Variants of a nanobody against human nucleoredoxin-like protein 2 (NXNL2)

Target sequence: MVDILGERHLVTCKGATVEAEAALQNKVVALYFAAARCAPSRDFTPLLCDFYTALVAEARRPAPFEVVFVSADGSSQEMLDFMRELHGAWLALPFHDPYRHELRKRYNVTAIPKLVIVKQNGEVITNKGRKQIRERGLACFQDWVEAADIFQNFSV

Starting nanobody: QLQLVESGGGLVQPGGSLRLSCEASGFTFKDYAMGWYRQAPGKQRELVAFITYGGRTNYADSVKGRFTISRDNAKNTVYLQMNSLRPEDTAIYYCAAGMYEMVWPSGSKEVTFDYWGKGTPVTVSS

Here is the predicted structure of the unmutated complex.
């Protein structure tokens, strides 16, 4: 993620700050564009949470996978409430980081929720991550990790 | 495999009624909007109505007040009650399922339908 998140800090759902490079290296990264007041975002977020939890948070051998929430919320409080209510134990760009808007432009995100699966260099593996999770569940991750050229043992 | 199976089509006189059903199987019904499209001979397929998992509905102007979409999530079934039928309602009616999303920040609502049934013909003729 050096190319698109390099020197930035990310936040956890509990408010802890982590360095993006350390948190994302050697992982398939999903950029999650969503907002608290977007009903479709609220409908999808629990499904993404189940997917992430099975692959990472509750897996015996965690998959090399991380989610970065890119909030389209109008306030820091809306973003935080959304994360606390519905999100999994993944990461987000801080609300005040203007790079949220640059990522939305870079990946041409005009409608939300949107899940864009990217390689370490920011290249798109698929912009249909939501559809693939819905249709194939955990099995879709095998395609993503193969496309990312990551060779790592995990439980899936 | 994900499947959508329509039923309830047929021949009906103008002013009559029909109720279409579409039963879904092989996928999680929760995160899908369900809808009906129709295609008359020689015309493009057009949206008739959709309903979200939470029960919000949208109708084409040509059917407002005459058609009612509903869903029974426990039975994985969506219905289209068609009243006051007209000859121009003659078409093959397709059930569809897809993703509900919003153009943001404008809030315009949009459904991208990924799955389609085989269709059920409806003929409105005297």
């Amino acid at each position: 993620m050096v190319d698109i998140l390099g020197e930035r800090h990310l936040v956890t759902c509990k408010g802890a700050t982590v360095e993006a490079e350390a948190a994302l290296q050697n992982k398939v990264v999903a950029l999650y564009f969503a907002a608290a007041r977007c009903a479709p975002s609220r409908d999808f977020t629990p499904l993404l949470c189940d997917f992430y939890t099975a692959l990472v948070a509750e897996a015996r051998r965690p998959a090399p996978f991380e989610v970065v929430f890119v909030s389209a919320d109008g306030s820091s409080q809306e973003m935080l409430d959304f994360m606390r209510e519905l999100h999994g134990a993944w990461l987000a760009l801080p609300f005040h980081d203007p790079y949220r808007h640059e990522l939305r432009k870079r990946y041409n995100v005009t409608a939300i929720p949107k899940l864009v699966i990217v390689k370490q260099n920011g290249e798109v593996i698929t912009n249909k991550g939501r559809k693939q999770i819905r249709e194939r569940g955990l099995a879709c991750f095998q395609d993503w990790v193969e496309a990312a050229d990551i060779f790592q043992n995990f439980s899936v | 495999q994900l499947q959508l199976v329509e039923s309830g089509g047929g021949l009906v006189q103008p002013g009559g009624s029909l109720r279409l059903s579409c039963e879904a199987s092989g996928f999680t019904f929760k995160d899908y909007a369900m809808g009906w499209y129709r295609q008359a001979p020689g015309k493009q397929r057009e949206l008739v109505a959709f309903i979200t998992y939470g029960g919000r509905t949208n109708y084409a102007d040509s059917v407002k007040g005459r058609f009612t979409i509903s869903r029974d999530n426990a039975k994985n079934t969506v219905y289209l009650q068609m009243n006051s039928l007209r000859p121009e309602d003659t078409a093959i009616y397709y059930c569809a399922a897809g993703m509900y999303e919003m153009v943001w920040p404008s809030g315009s609502k949009e459904v991208t339908f990924d799955y389609w049934g085989k269709g059920t013909p409806v003929t409105v003729s005297s």

The modelled site on NXNL2 included a helical stretch bearing Ala39, Pro40, Phe44, Pro46, Leu47 and the acidic Asp43 and Asp50. Another helical stretch presented the charged Arg130, Lys131, Arg134 and Glu135, while loops contributed Arg37, Cys38, Ala72 and Thr110 to Pro113.

All structures and binding outcomes described here were computed rather than measured. Residues are numbered sequentially along each chain, without an antibody numbering scheme. Every mutation was made in the nanobody, and each trial was compared with the reference, meaning the best design up to that point.

1. D114Y replaced an acidic CDR3 residue with an aromatic one. The starting design had no reliable pose on the target, so Asp114 had no assignable contacts. The variant was predicted to bind probably worse and was dropped. Its pose was also uncertain, leaving no structural explanation.

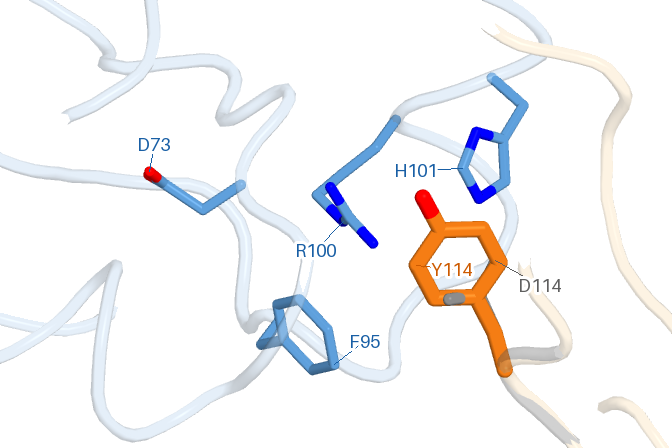
D114Y with the old binder laid onto the new pose, showing the old side chain in gray, the new one in orange, and target Asp73, Phe95, Arg100 and His101 in blue. These views use one predicted model apiece and draw its polar contacts as dashes; the text counts only contacts that most of the models share.

2. E101L exchanged another CDR3 acid, whose partners were equally unknown, for a hydrophobic leucine. By the model, this variant was probably less likely to bind. No dependable pose emerged, and the starting design remained the reference.

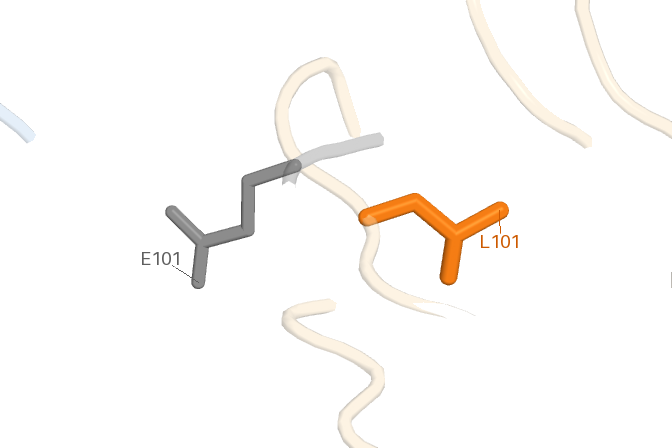
E101L with the old binder laid onto the new pose, and no target residue near enough to draw.

3. E101V put the shorter, beta-branched valine in place of the same glutamate. Predicted binding was probably worse, and the mutation was not kept. The model still could not place the nanobody with confidence.

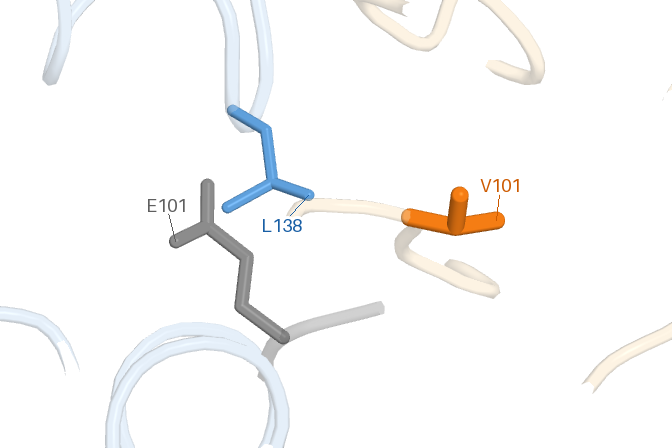
E101V and target Leu138, with the old binder superimposed on the new pose.

4. E101T replaced that glutamate with threonine, which resembles valine in shape but carries a hydroxyl. This design was predicted to bind better and became the reference. It adopted a defined pose, with Thr101 lightly brushing target Pro40, Ala111, Ile112 and Arg130. Leucine and valine had also removed the charge, so the position seemed to need a side chain both small and polar, although no specific hydrogen bond accounted for that preference.

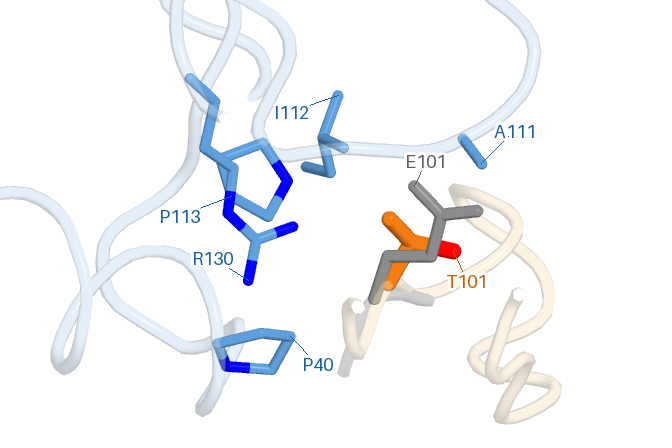
E101T among target Pro40, Ala111, Ile112, Pro113 and Arg130.

5. W104I changed a CDR3 tryptophan that lay against target Ala35, Cys38, Ala72 and Ile112. Trp104 also hydrogen-bonded to the backbone of Ala72, and its own backbone paired with that of target Thr110. The variant was predicted to bind far worse and was discarded. Its pose became uncertain, plausibly because isoleucine offered neither the broad face of the indole ring nor its hydrogen-bond donor.

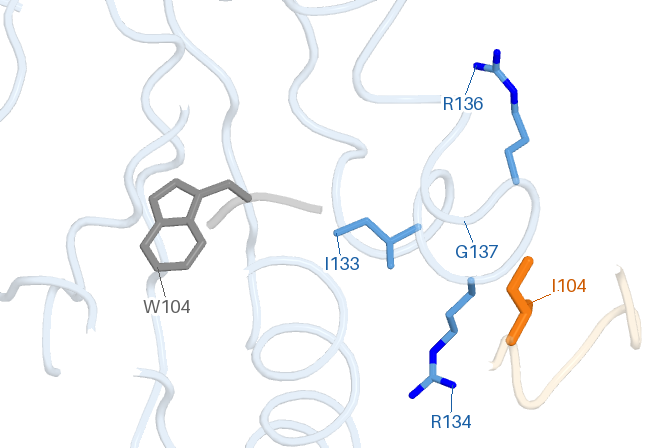
W104I and target Ile133, Arg134, Arg136 and Gly137, with the old binder overlaid on the new pose.

6. G54V added a branched side chain in CDR2, where Gly54 just grazed target Asp43. The model rated the variant far less likely to bind, so glycine stayed. No reliable pose remained. Valine may have crowded Asp43 or disfavored a backbone conformation that glycine adopts easily.

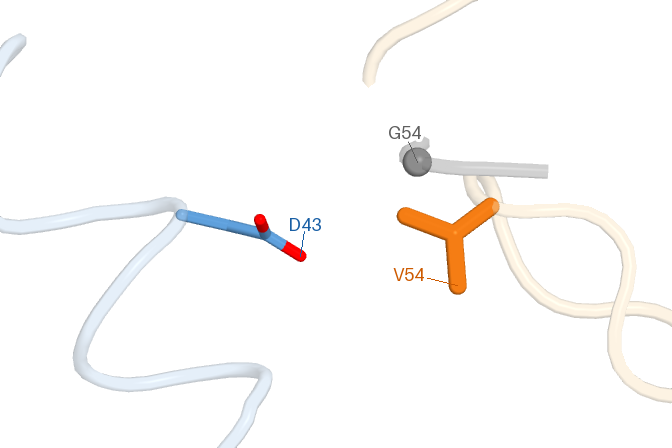
G54V beside target Asp43.

7. W104Q substituted polar glutamine for the tryptophan resting on target Ala35, Cys38, Ala72 and Ile112. Predicted binding was far worse, and Trp104 was retained. The nanobody again lacked a settled pose. Since neither an aliphatic residue nor a hydrogen-bonding one could stand in, the large aromatic ring itself probably mattered.

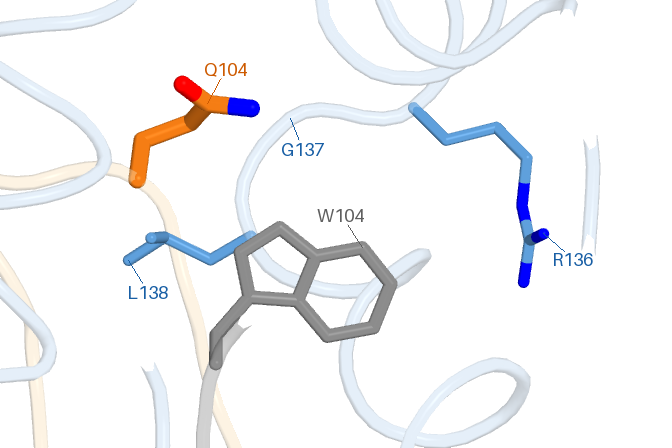
W104Q and target Arg136, Gly137 and Leu138, with the old binder overlaid on the new pose.

8. K30R swapped one positive residue for another in CDR1, where Lys30 had no consistent target contact. The variant was predicted to bind far better and became the reference. Arg30 lay against target Leu47 and formed a salt bridge with Asp50. Elsewhere, binder Tyr115 gained packing against target Glu135, while binder Met99 lost its packing against target Arg134. Arginine's longer reach and flat guanidinium group probably allowed it to engage the acid and the neighboring leucine together.

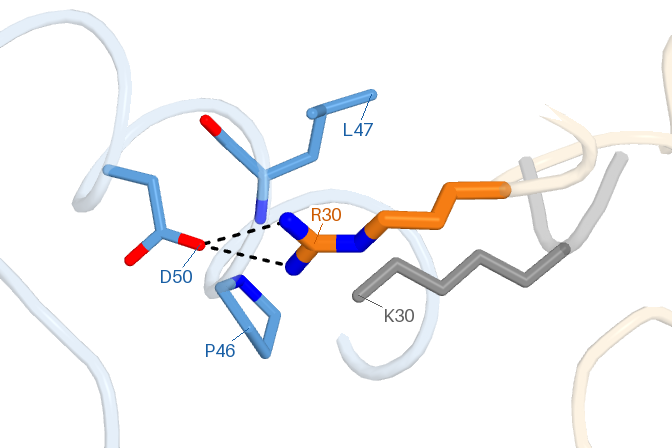
K30R and target Pro46, Leu47 and Asp50, with the old binder superimposed on the new pose.

9. Y115Q altered the CDR3 tyrosine that both leaned on target Glu135 and hydrogen-bonded to it. By the model, binding became far less likely, and the reference stood. The variant could not be placed reliably. Glutamine can also form hydrogen bonds, which suggested that tyrosine's reach and ring surface were important.

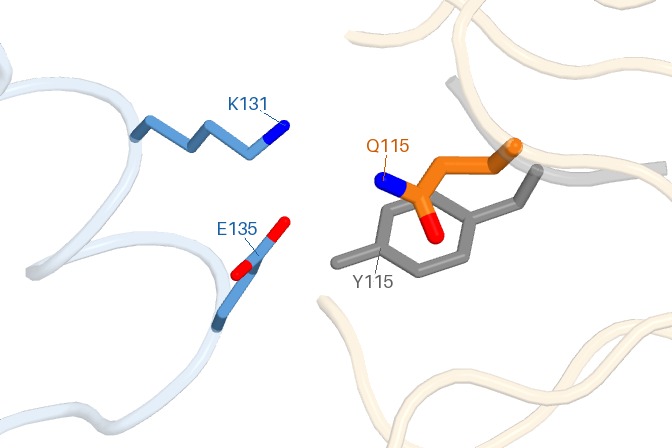
Y115Q with target Lys131 and Glu135.

10. M102Q put a polar side chain of similar length at a CDR3 methionine. Met102 had nestled against target Cys38 and Pro40, with a backbone-to-backbone hydrogen bond to Ile112. The mutation gave far worse predicted binding and was dropped. No clear pose survived, perhaps because an amide was costly to bury against this largely nonpolar patch.

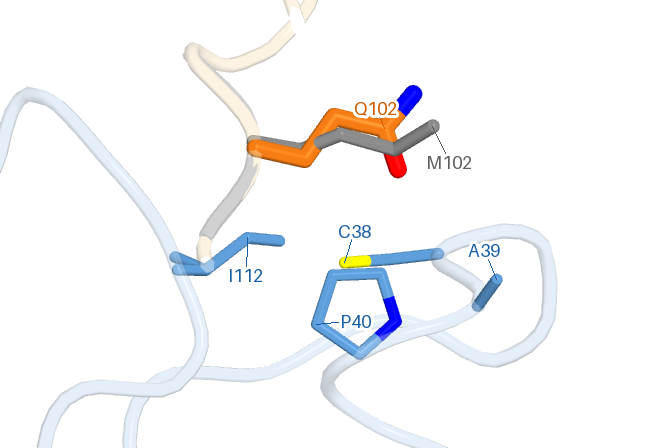
M102Q with target Cys38, Ala39, Pro40 and Ile112.

11. M102L kept the residue facing target Cys38 and Pro40 hydrophobic but made it branched. This variant was also predicted to bind far worse, so Met102 remained. The pose was again unresolved. Hydrophobicity alone seemed insufficient, and the fit probably depended on methionine's slim, flexible chain.

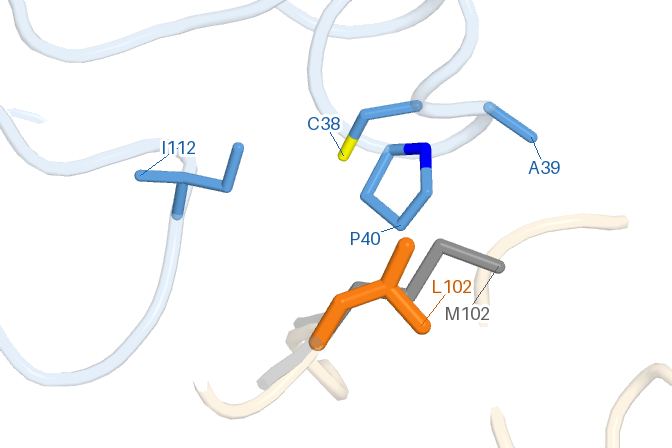
M102L with target Cys38, Ala39, Pro40 and Ile112.

12. T28Y and M102W introduced two aromatic residues together. Thr28 in CDR1 had only skimmed target Arg134, while Met102 sat against Cys38 and Pro40. The model judged the pair far less likely to bind, and neither was kept. There was no trustworthy pose to inspect. A poor fit for tryptophan would agree with the other substitutions at 102, but the effect of T28Y could not be separated.

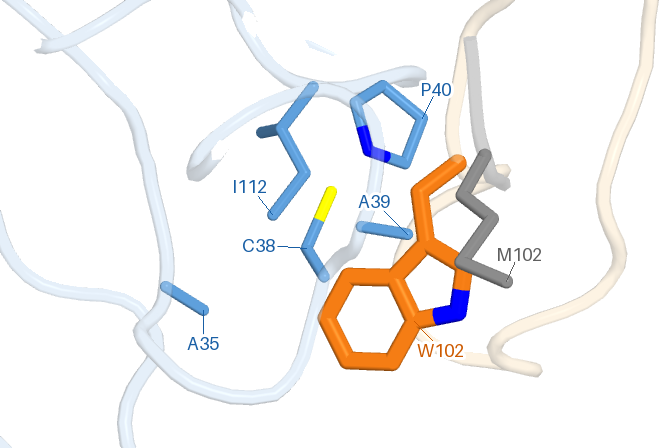
M102W with target Ala35, Cys38, Ala39, Pro40 and Ile112.

13. Y32W and M99W enlarged two residues facing the charged helix. Tyr32 in CDR1 had rested on target Arg134, and Met99 in CDR3 on Arg130. The variant was predicted to bind slightly worse and was set aside. Trp32 contacted target Arg134 and Glu135, and Trp99 spread across Arg130, Lys131 and Arg134. The binder's Gly98 backbone gained a hydrogen bond to Arg134, and its Tyr100 met target Ala39. However, binder Trp104 lost its packing against target Arg37 and Cys38, and traded its hydrogen bond to Ala72 for packing. The added bulk may have gained contact on one side of the site at the expense of the other.

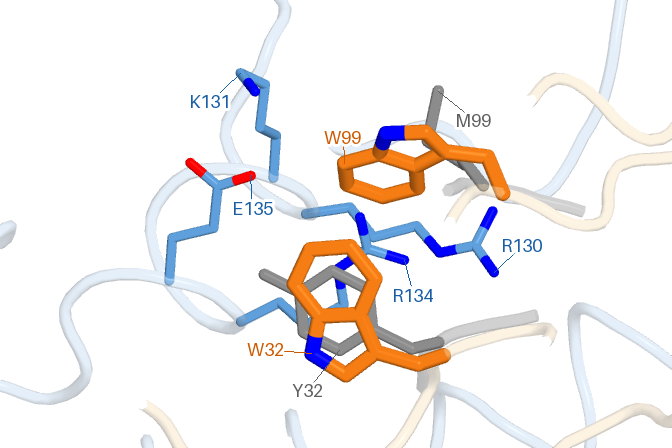
M99W and Y32W with target Arg130, Lys131, Arg134 and Glu135.

14. M99E and K109Y changed two CDR3 residues. Met99 had lain against target Arg130, whereas Lys109 had no persistent partner. This design was predicted to bind better and became the reference. Glu99 contacted both Arg130 and Arg134, forming a salt bridge with the latter, and Tyr109 covered target Ala39 and Pro40. Binder Arg30 added a hydrogen bond to the backbone of target Pro46, and binder Tyr100 gained packing against Ala39. Binder Met102 exchanged packing on target Pro40 for Ile112, while binder Trp104 lost its packing against target Ala35 and Arg37. An acid beside arginines and a ring over a nonpolar patch both made chemical sense, but neither mutation was tested alone.

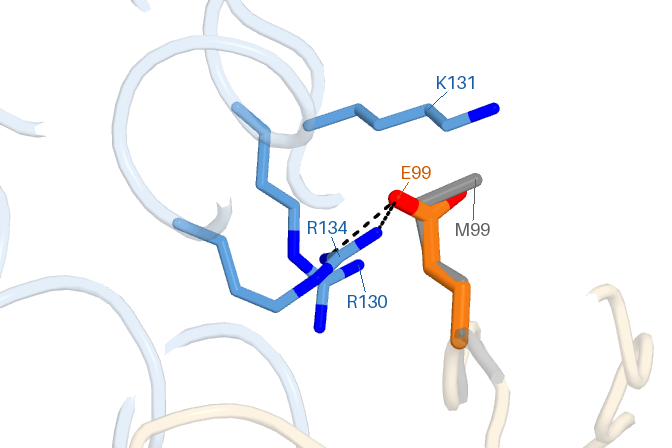
M99E with target Arg130, Lys131 and Arg134.

15. Y32K and Y109K replaced two tyrosines with lysines. Tyr32 had lain along target Arg134, and Tyr109 over Ala39 and Pro40. By the model, the variant was far less likely to bind, and the reference was unchanged. Its placement became uncertain. Lys32 may have been repelled by Arg134, and both aromatic surfaces were gone. Earlier designs had held a pose with Lys109, which pointed toward position 32 without isolating it.

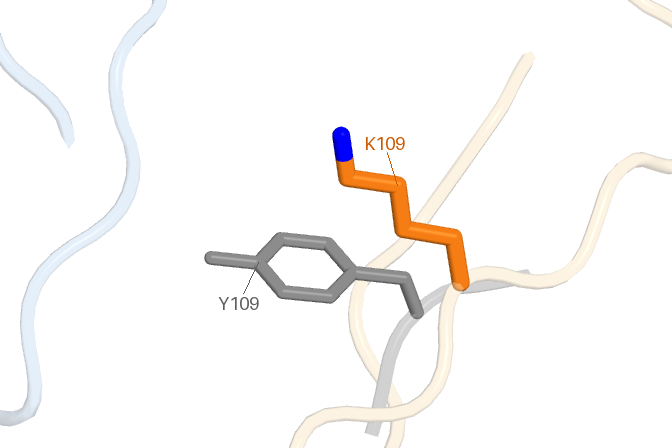
Y109K with the old binder laid onto the new pose, and no target residue near enough to draw.

The best design overall came from trial 14 and carried K30R, M99E, E101T and K109Y. It was predicted to bind far better than the starting nanobody, with a confidently modelled interface.

Final nanobody: QLQLVESGGGLVQPGGSLRLSCEASGFTFRDYAMGWYRQAPGKQRELVAFITYGGRTNYADSVKGRFTISRDNAKNTVYLQMNSLRPEDTAIYYCAAGEYTMVWPSGSYEVTFDYWGKGTPVTVSS

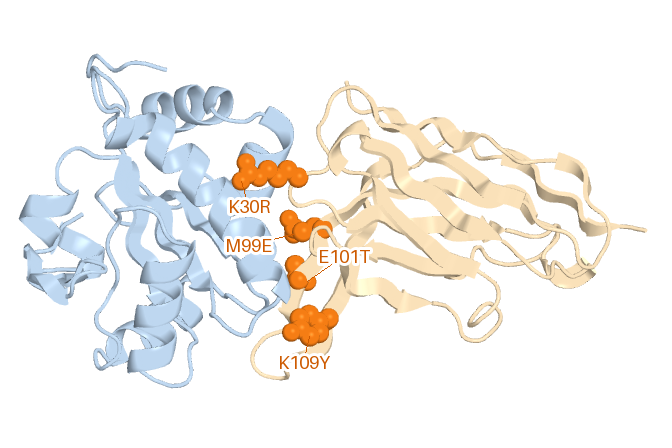
The whole final complex, with NXNL2 in pale blue, the nanobody in pale orange and the side chains that differ from the start as orange spheres.

Against the target's loops, the predictions favored a closely fitted CDR3, with a small polar threonine at 101, a flexible methionine at 102 and a broad tryptophan at 104. The last two combined side-chain packing with backbone hydrogen bonds to target Ile112 and Thr110, respectively.

Along the helix running from target Ala39 to Asp50, they favored arginine at binder position 30 to reach Leu47 and Asp50, and glycine at 54, whose backbone hydrogen-bonded to Asp43. Binder Tyr100 and Tyr109 covered Ala39 and Pro40, with binder Tyr53 against Asp43 and Arg56 against Ala39. On the charged helix, the preferred design offered acids and tyrosines: binder Asp31 and Glu99 engaged target Arg130 and Arg134, binder Tyr32 lay on Arg134, and binder Tyr115 hydrogen-bonded to Glu135. Positions 31, 53, 56 and 100 were never varied, so their roles rested on modelled contacts alone.

The predictions argued against valine at 54, the replacements tried for Met102, Trp104 and Tyr115, and lysines at 32 and 109 together. More tentatively, they disfavored purely hydrophobic residues at 101 and tyrosine at 114. Paired tryptophans at 32 and 99 carried a slight predicted cost even though they touched more of the charged helix.